Scientist: This site mixes small polar side chains and histidines on strands with greasy and charged groups on loops. How does a nanobody cover such a surface without stranding polar groups away from water? The target is a 6-carboxy-5,6,7,8-tetrahydropterin synthase from unclassified Elusimicrobiota, possibly just one domain.

Target sequence: MYEVIIEKSFSSAHFLRKYKGKDEPLHGHNWKVQVEFRGNALVQPEEYLVDFVEANEELAKIIAKIDYKNINEVPPFDKRNTSAENIARWICEEFGNTKIQPKPSRVTVWETDTGAARFIPDNA

Starting nanobody, numbered sequentially rather than by an antibody scheme: DVQLQESGGGSVQAGGSLTLSCTASGLTISKFTLGWYRQAPGKERELIATIMPNGRAFYKDSVQGRFIITRDNTGDNTKSTVTLQMNRLKPEDTAVYYCNTFDPDIGLETWGQGTRVTVSS

Predicted structure:
Amino acid sequence: MYEVIIEKSFSSAHFLRKYKGKDEPLHGHNWKVQVEFRGNALVQPEEYLVDFVEANEELAKIIAKIDYKNINEVPPFDKRNTSAENIARWICEEFGNTKIQPKPSRVTVWETDTGAARFIPDNA
Amino acid sequence: DVQLQESGGGSVQAGGSLTLSCTASGLTISKFTLGWYRQAPGKERELIATIMPNGRAFYKDSVQGRFIITRDNTGDNTKSTVTLQMNRLKPEDTAVYYCNTFDPDIGLETWGQGTRVTVSS
């Protein structure tokens, strides 16, 4: 079983809707994202699980949609709350729109240096 | 404790400018997002501008391009000055303007006392 990890950071503002009955004030974090891939099969003849260059390019495109923005204004977060859990799930879903194979086995989002949430798709 | 003091409100003719200032003090205040809200008569308080510790600013569409929020963390980590430069003022900008900070780690929101801005047509 092989695992490959890629990582990016971004700076963006968000707020949690309906936090203890009311919306939080808009505030910012320096977010960190790790995307992990797992598999037994390597691409021939190069023998890699996933191409780092291609995976990083796709992650950069996904992150660019929310980097330096108010995340709550970016679909689907105009309706979905902007928890680290939902951001992790969204990044995983966005990889589903790419040609990258295998699909991510987990996505981890650090909201602060001390707190992270992880999304693990059902077939991970 | 976090303390916020606002100043710079007053009366101005439409098309004029005003500069609001907020002095924020408290332990690690330089690490918090700071913002300006306003409340027009009979309206709910609305966020109009906010600024991250790293200087990244976000604006409500109605003030984008007219208002400029800036932040100065001179001295140690316990003081910040936040400035809202308001240009090309319109009568609909008439409101009480509030400085605000939020600590997301403990869910603590702190407000200033408000400063009144009146824009005459």

Colleague: Every structure and outcome here is a model's prediction, plausible but untested by experiment. The starting nanobody has no reliable placement on the target, so its contacts are unknown.

Scientist: The first step is P104L, in the binder's CDR3. What happens?

Colleague: Predicted affinity decreases. Leucine trades proline's rigidity for a branched hydrocarbon, but the binding mode remains unresolved.

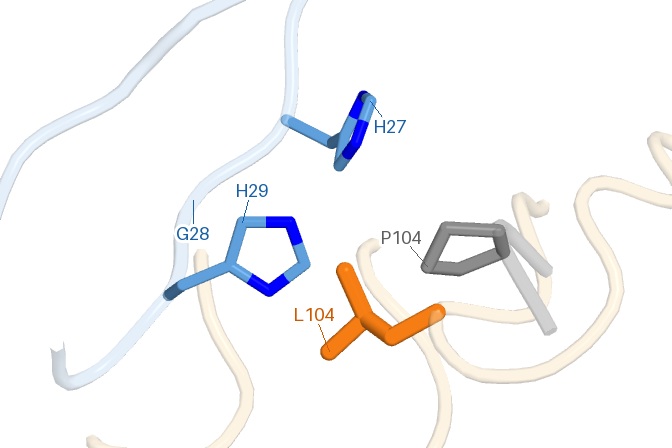
P104L near target H27, G28 and H29, with the old side chain gray, the new one orange and target residues blue. Here and below, any dashes link polar atoms that lie close in one sampled model; some don't hold up in repeat predictions, and the text doesn't count them.

Scientist: What about N54R/E109R, in CDR2 and CDR3?

Colleague: That comes out behind in the prediction. Both mutations add positive charge, but there are no dependable contacts to explain the result.

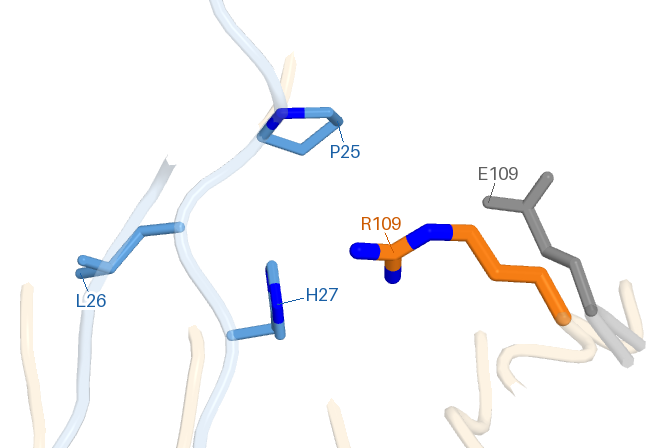
E109R near target P25, L26 and H27, with the old binder overlaid on the new pose.

Scientist: And a small amide at the proline, P104N?

Colleague: It is computed to be unfavorable. Like leucine, asparagine leaves the placement uncertain.

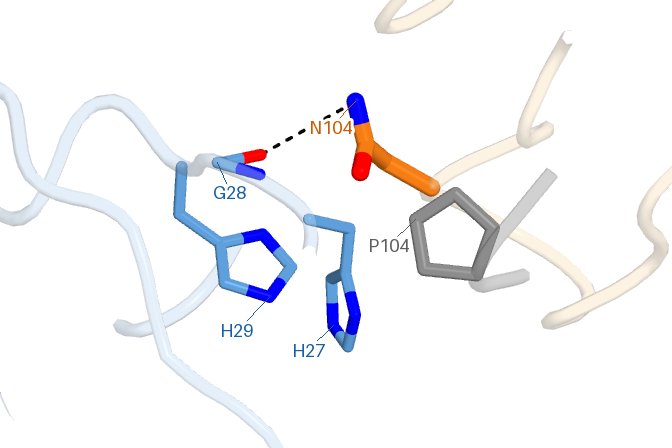
P104N near target H27, G28 and H29, with the old binder overlaid on the new pose.

Scientist: F58T/D105F removes a ring from CDR2 and adds one to CDR3.

Colleague: The result is a poorer predicted binder, with no settled interface to show which mutation matters.

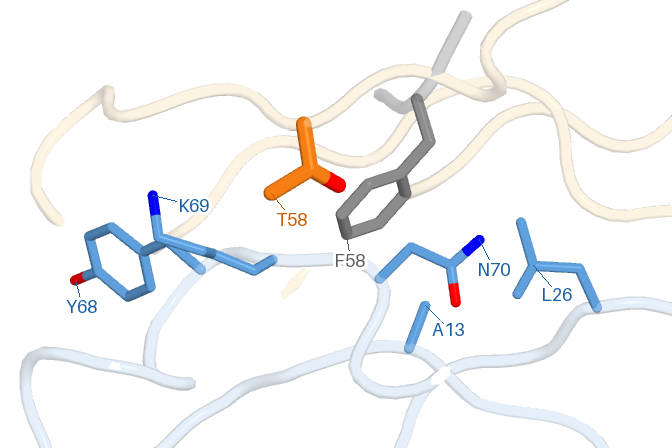
F58T near target A13, L26, Y68, K69 and N70.

Scientist: How does F58L/P104E fare, with a smaller hydrophobe and a new acid?

Colleague: It also falls behind the start in the prediction, for reasons the uncertain structure cannot reveal.

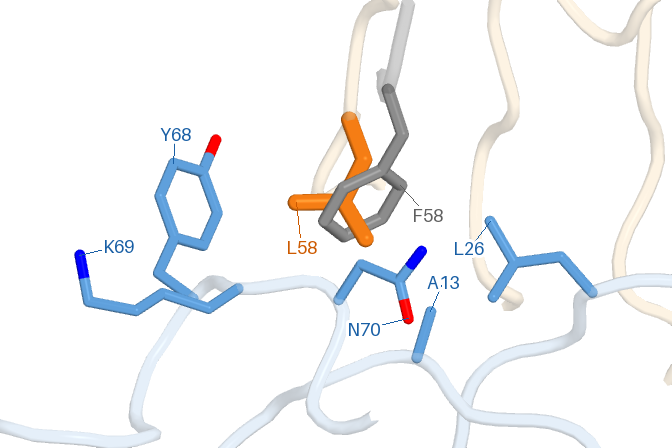
F58L near target A13, L26, Y68, K69 and N70.

Scientist: T33D puts an acid in CDR1.

Colleague: It is predicted to be tolerated, with essentially no change, so the start remains the current lead. A defined pose does emerge: D33 rests against target H27 and hydrogen-bonds to the backbone of target G28. A carboxylate is well suited to accepting a backbone NH.

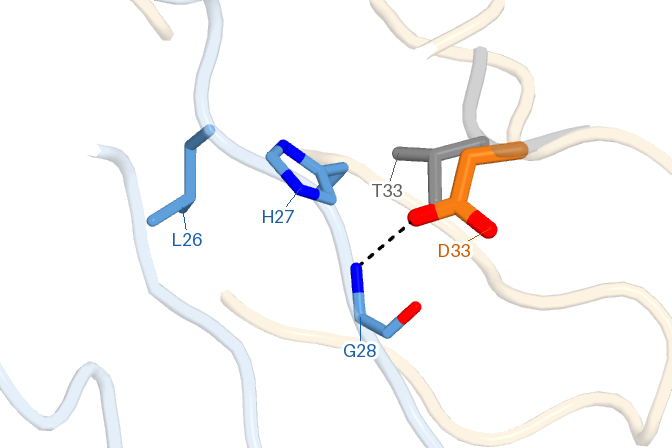
T33D near target L26, H27 and G28.

Scientist: What do histidines in CDR1 and CDR3 do, as T33H/F102H?

Colleague: Predicted affinity decreases. Position 33 grows and position 102 becomes more polar, but without a credible pose the cause is unclear.

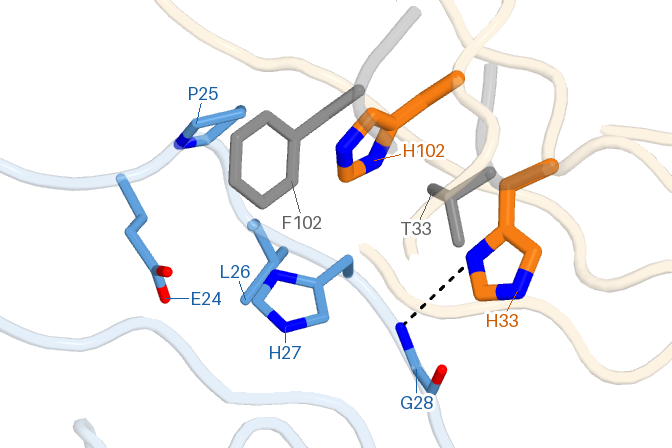
T33H/F102H near target E24, P25, L26, H27 and G28.

Scientist: T50L/F58L places two leucines in CDR2.

Colleague: This comes out ahead in the prediction and becomes the current lead. L50 packs against target L26 and H27, and L58 against target K69. Replacing a hydroxyl with more hydrocarbon plausibly suits the target's leucine, though this step cannot separate the two mutations.

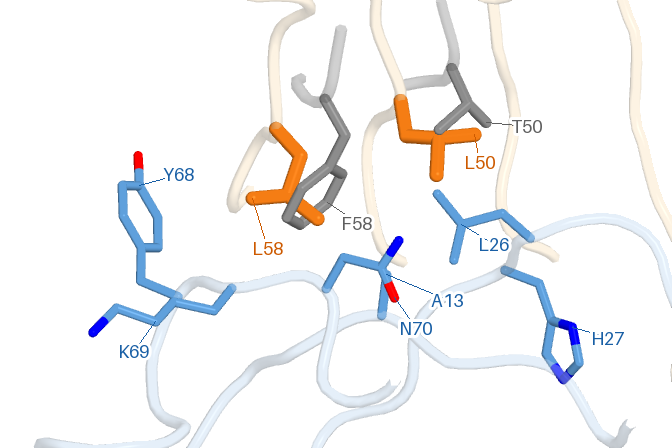
T50L/F58L near target A13, L26, H27, Y68, K69 and N70.

Scientist: On that lead, what does P53Y/A57W do in CDR2?

Colleague: P53 grazes target G28 and N30, while A57 has no persistent contact. The pair is predicted to be damaging, and the placement becomes uncertain. Two large rings may crowd the loop, or it may need proline's stiffness.

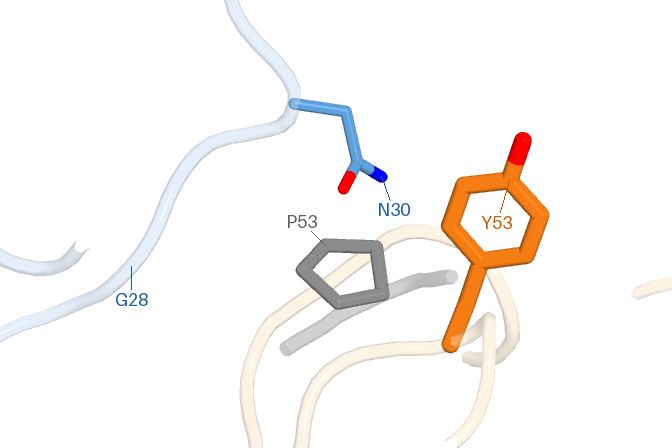
P53Y near target G28 and N30.

Scientist: And M52N/N54R, in the same loop?

Colleague: M52 lies against target S11, S12 and G28. N54 hydrogen-bonds to target S11 and N30, also packing against the latter. Predicted affinity decreases sharply, and no reliable pose survives. Asparagine probably cannot fill methionine's space, and arginine may be too long for those close hydrogen bonds.

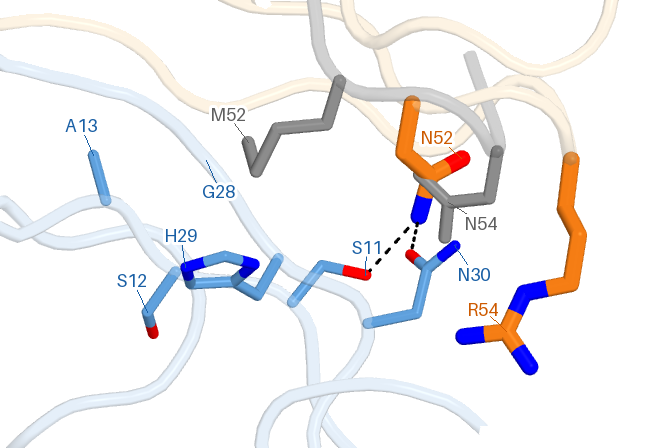
M52N/N54R near target S11, S12, A13, G28, H29 and N30.

Scientist: What of G107N, in CDR3?

Colleague: G107 has no consistent contact. Predicted affinity is about unchanged, so the current lead stays. N107 reaches target Y19, but this peripheral contact seems to add little.

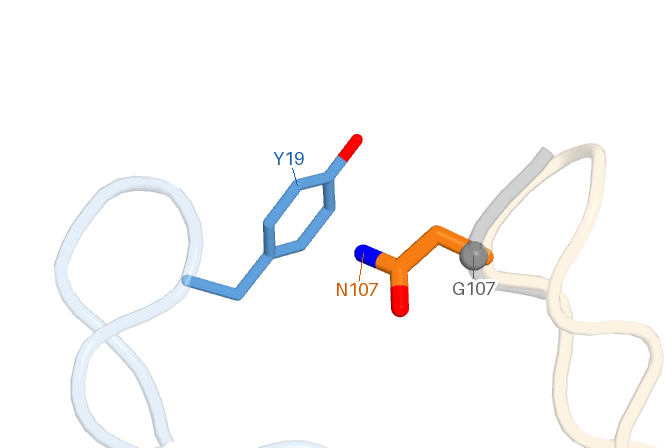
G107N near target Y19.

Scientist: Back in CDR2, how about R56L/A57T?

Colleague: R56 packs against target S11 and Y68 and forms a salt bridge with target D67; A57 has no steady partner. The variant is a poorer predicted binder and loses its defined placement. Leucine cannot pair with an acid, a likely cause, although the threonine may contribute.

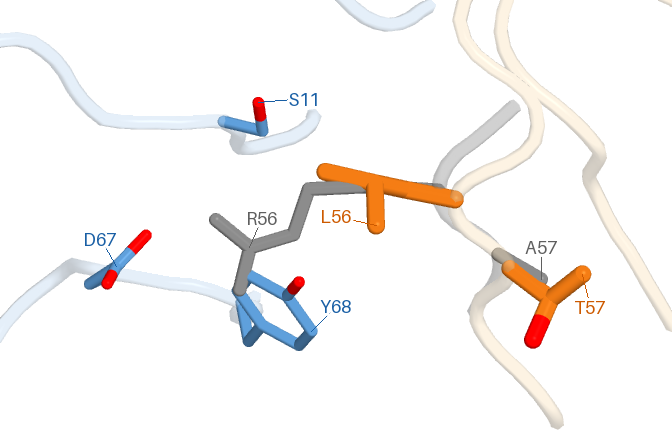
R56L/A57T near target S11, D67 and Y68.

Scientist: T33D/P104Y combines the CDR1 acid with a ring in CDR3.

Colleague: T33 touches target H27 and hydrogen-bonds to the target's G28 backbone, while P104 sits against target H27 and H29. The combination is computed to be favorable and becomes the current lead. D33 keeps the hydrogen bond but not the H27 contact, and Y104 meets both histidines. Tyrosine may offer them a broader, flatter face than proline, leucine, asparagine or glutamate. T33D alone was neutral, but on a different background, so the credit remains uncertain.

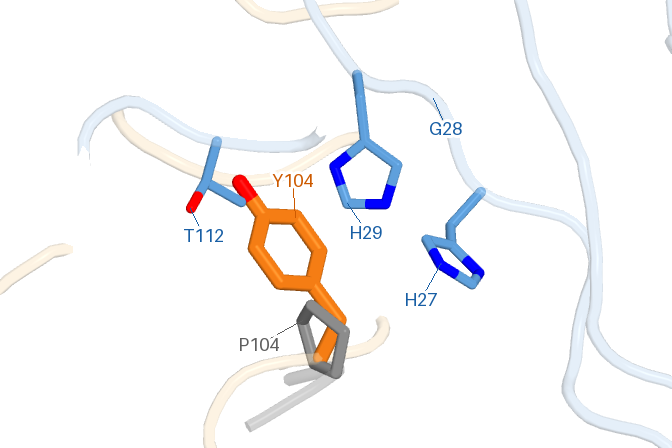
P104Y near target H27, G28, H29 and T112.

Scientist: What does D33N/R56E do from there?

Colleague: D33 holds the target's G28 backbone. R56 bridges to target D67, packs against target S11 and Y68, and hydrogen-bonds to Y68 and the S11 backbone. The variant comes out far behind in the prediction. N33 keeps the G28 bond and adds packing there. E56 retains the packing and the Y68 bond, but loses the salt bridge and the S11 bond, while binder L50 slips off target L26. Putting an acid near D67 is the likeliest problem.

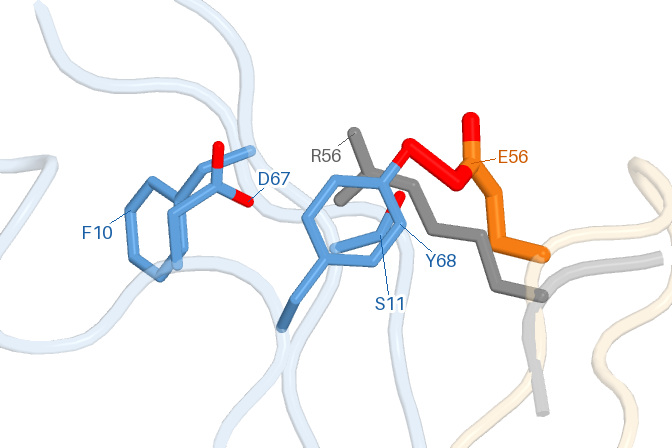
R56E near target F10, S11, D67 and Y68.

Scientist: And two hydrophobes, D33L/E109I?

Colleague: D33 has its bond to target G28, and E109 leans on target P25. The pair is predicted to be severely damaging, leaving no trustworthy pose. Leucine's side chain cannot hydrogen-bond, so it may strand the target's backbone, though the isoleucine could also be responsible.

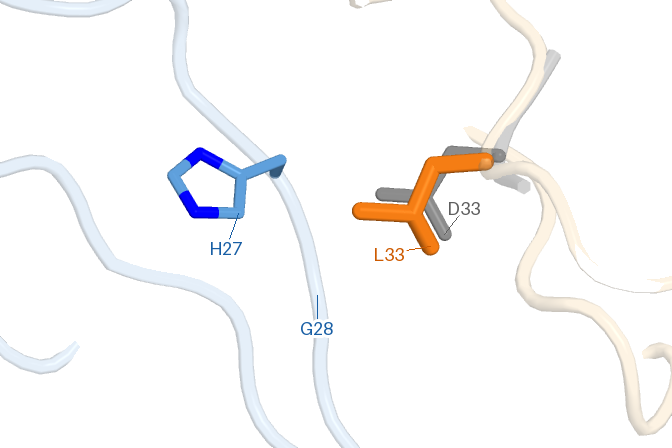
D33L near target H27 and G28, with the variant overlaid on the earlier pose.

Scientist: L58F restores the original CDR2 residue.

Colleague: L58 touches target A13 and K69. Predicted affinity increases greatly, making this the current lead. F58 keeps those contacts and extends to target S12 and Y68. Binder M52 gains target H29, and the binder's A57 backbone hydrogen-bonds to target Y68, although N54 loses its bond to target N30. The ring probably fills this space better than leucine and reseats the loop. That also suggests T50L drove the earlier gain.

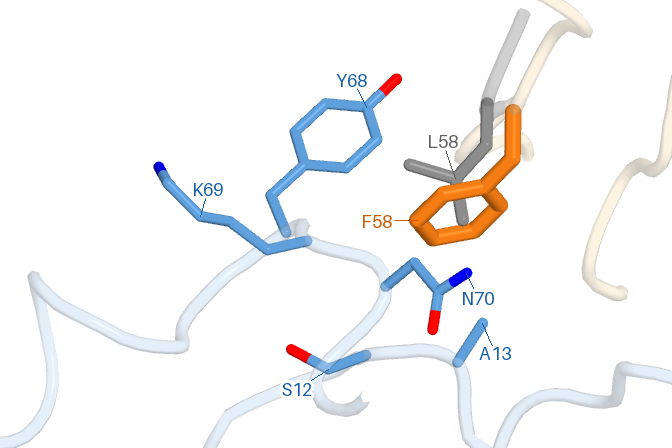
L58F near target S12, A13, Y68, K69 and N70.

Scientist: Which design is best overall?

Colleague: That one, which carries T33D/T50L/P104Y. It is a far better predicted binder than the start, with a confidently modelled interface.

Final sequence: DVQLQESGGGSVQAGGSLTLSCTASGLTISKFDLGWYRQAPGKERELIALIMPNGRAFYKDSVQGRFIITRDNTGDNTKSTVTLQMNRLKPEDTAVYYCNTFDYDIGLETWGQGTRVTVSS

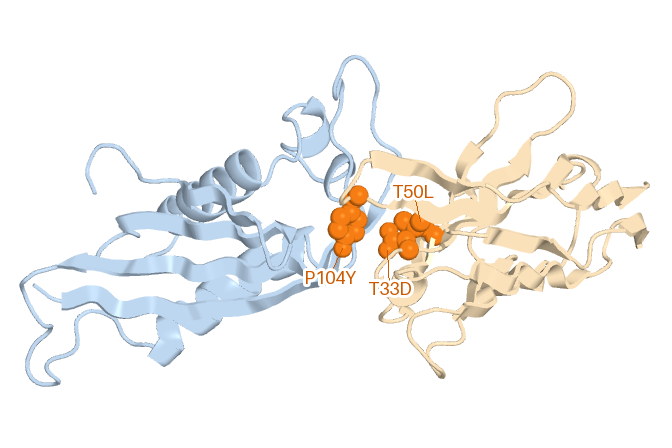
The whole final complex, with the target pale blue, the binder pale orange and side chains that differ from the start as orange spheres.

Scientist: So what does this target want from a binder?

Colleague: The predictions favor an interface centered on CDR2. That means phenylalanine at 58 against target S12, A13, Y68 and K69, and leucine at 50 on target L26 and H27, with framework L47 also covering L26. Methionine at 52 spans target S11, G28 and H29, asparagine at 54 hydrogen-bonds to S11, and arginine at 56 pairs with target D67.

Outside CDR2, they favor a small hydrogen-bonding side chain at 33 for the target's G28 backbone, and tyrosine at 104 against target H27, H29 and T112. Binder F102 and E109 cover target P25.

They disfavor shrinking the ring at 58. With less certainty, since these mutations come in pairs, they also disfavor losing the positive charge at 56, bulky residues at 33, large rings at 53 and 57, and replacing M52 and N54.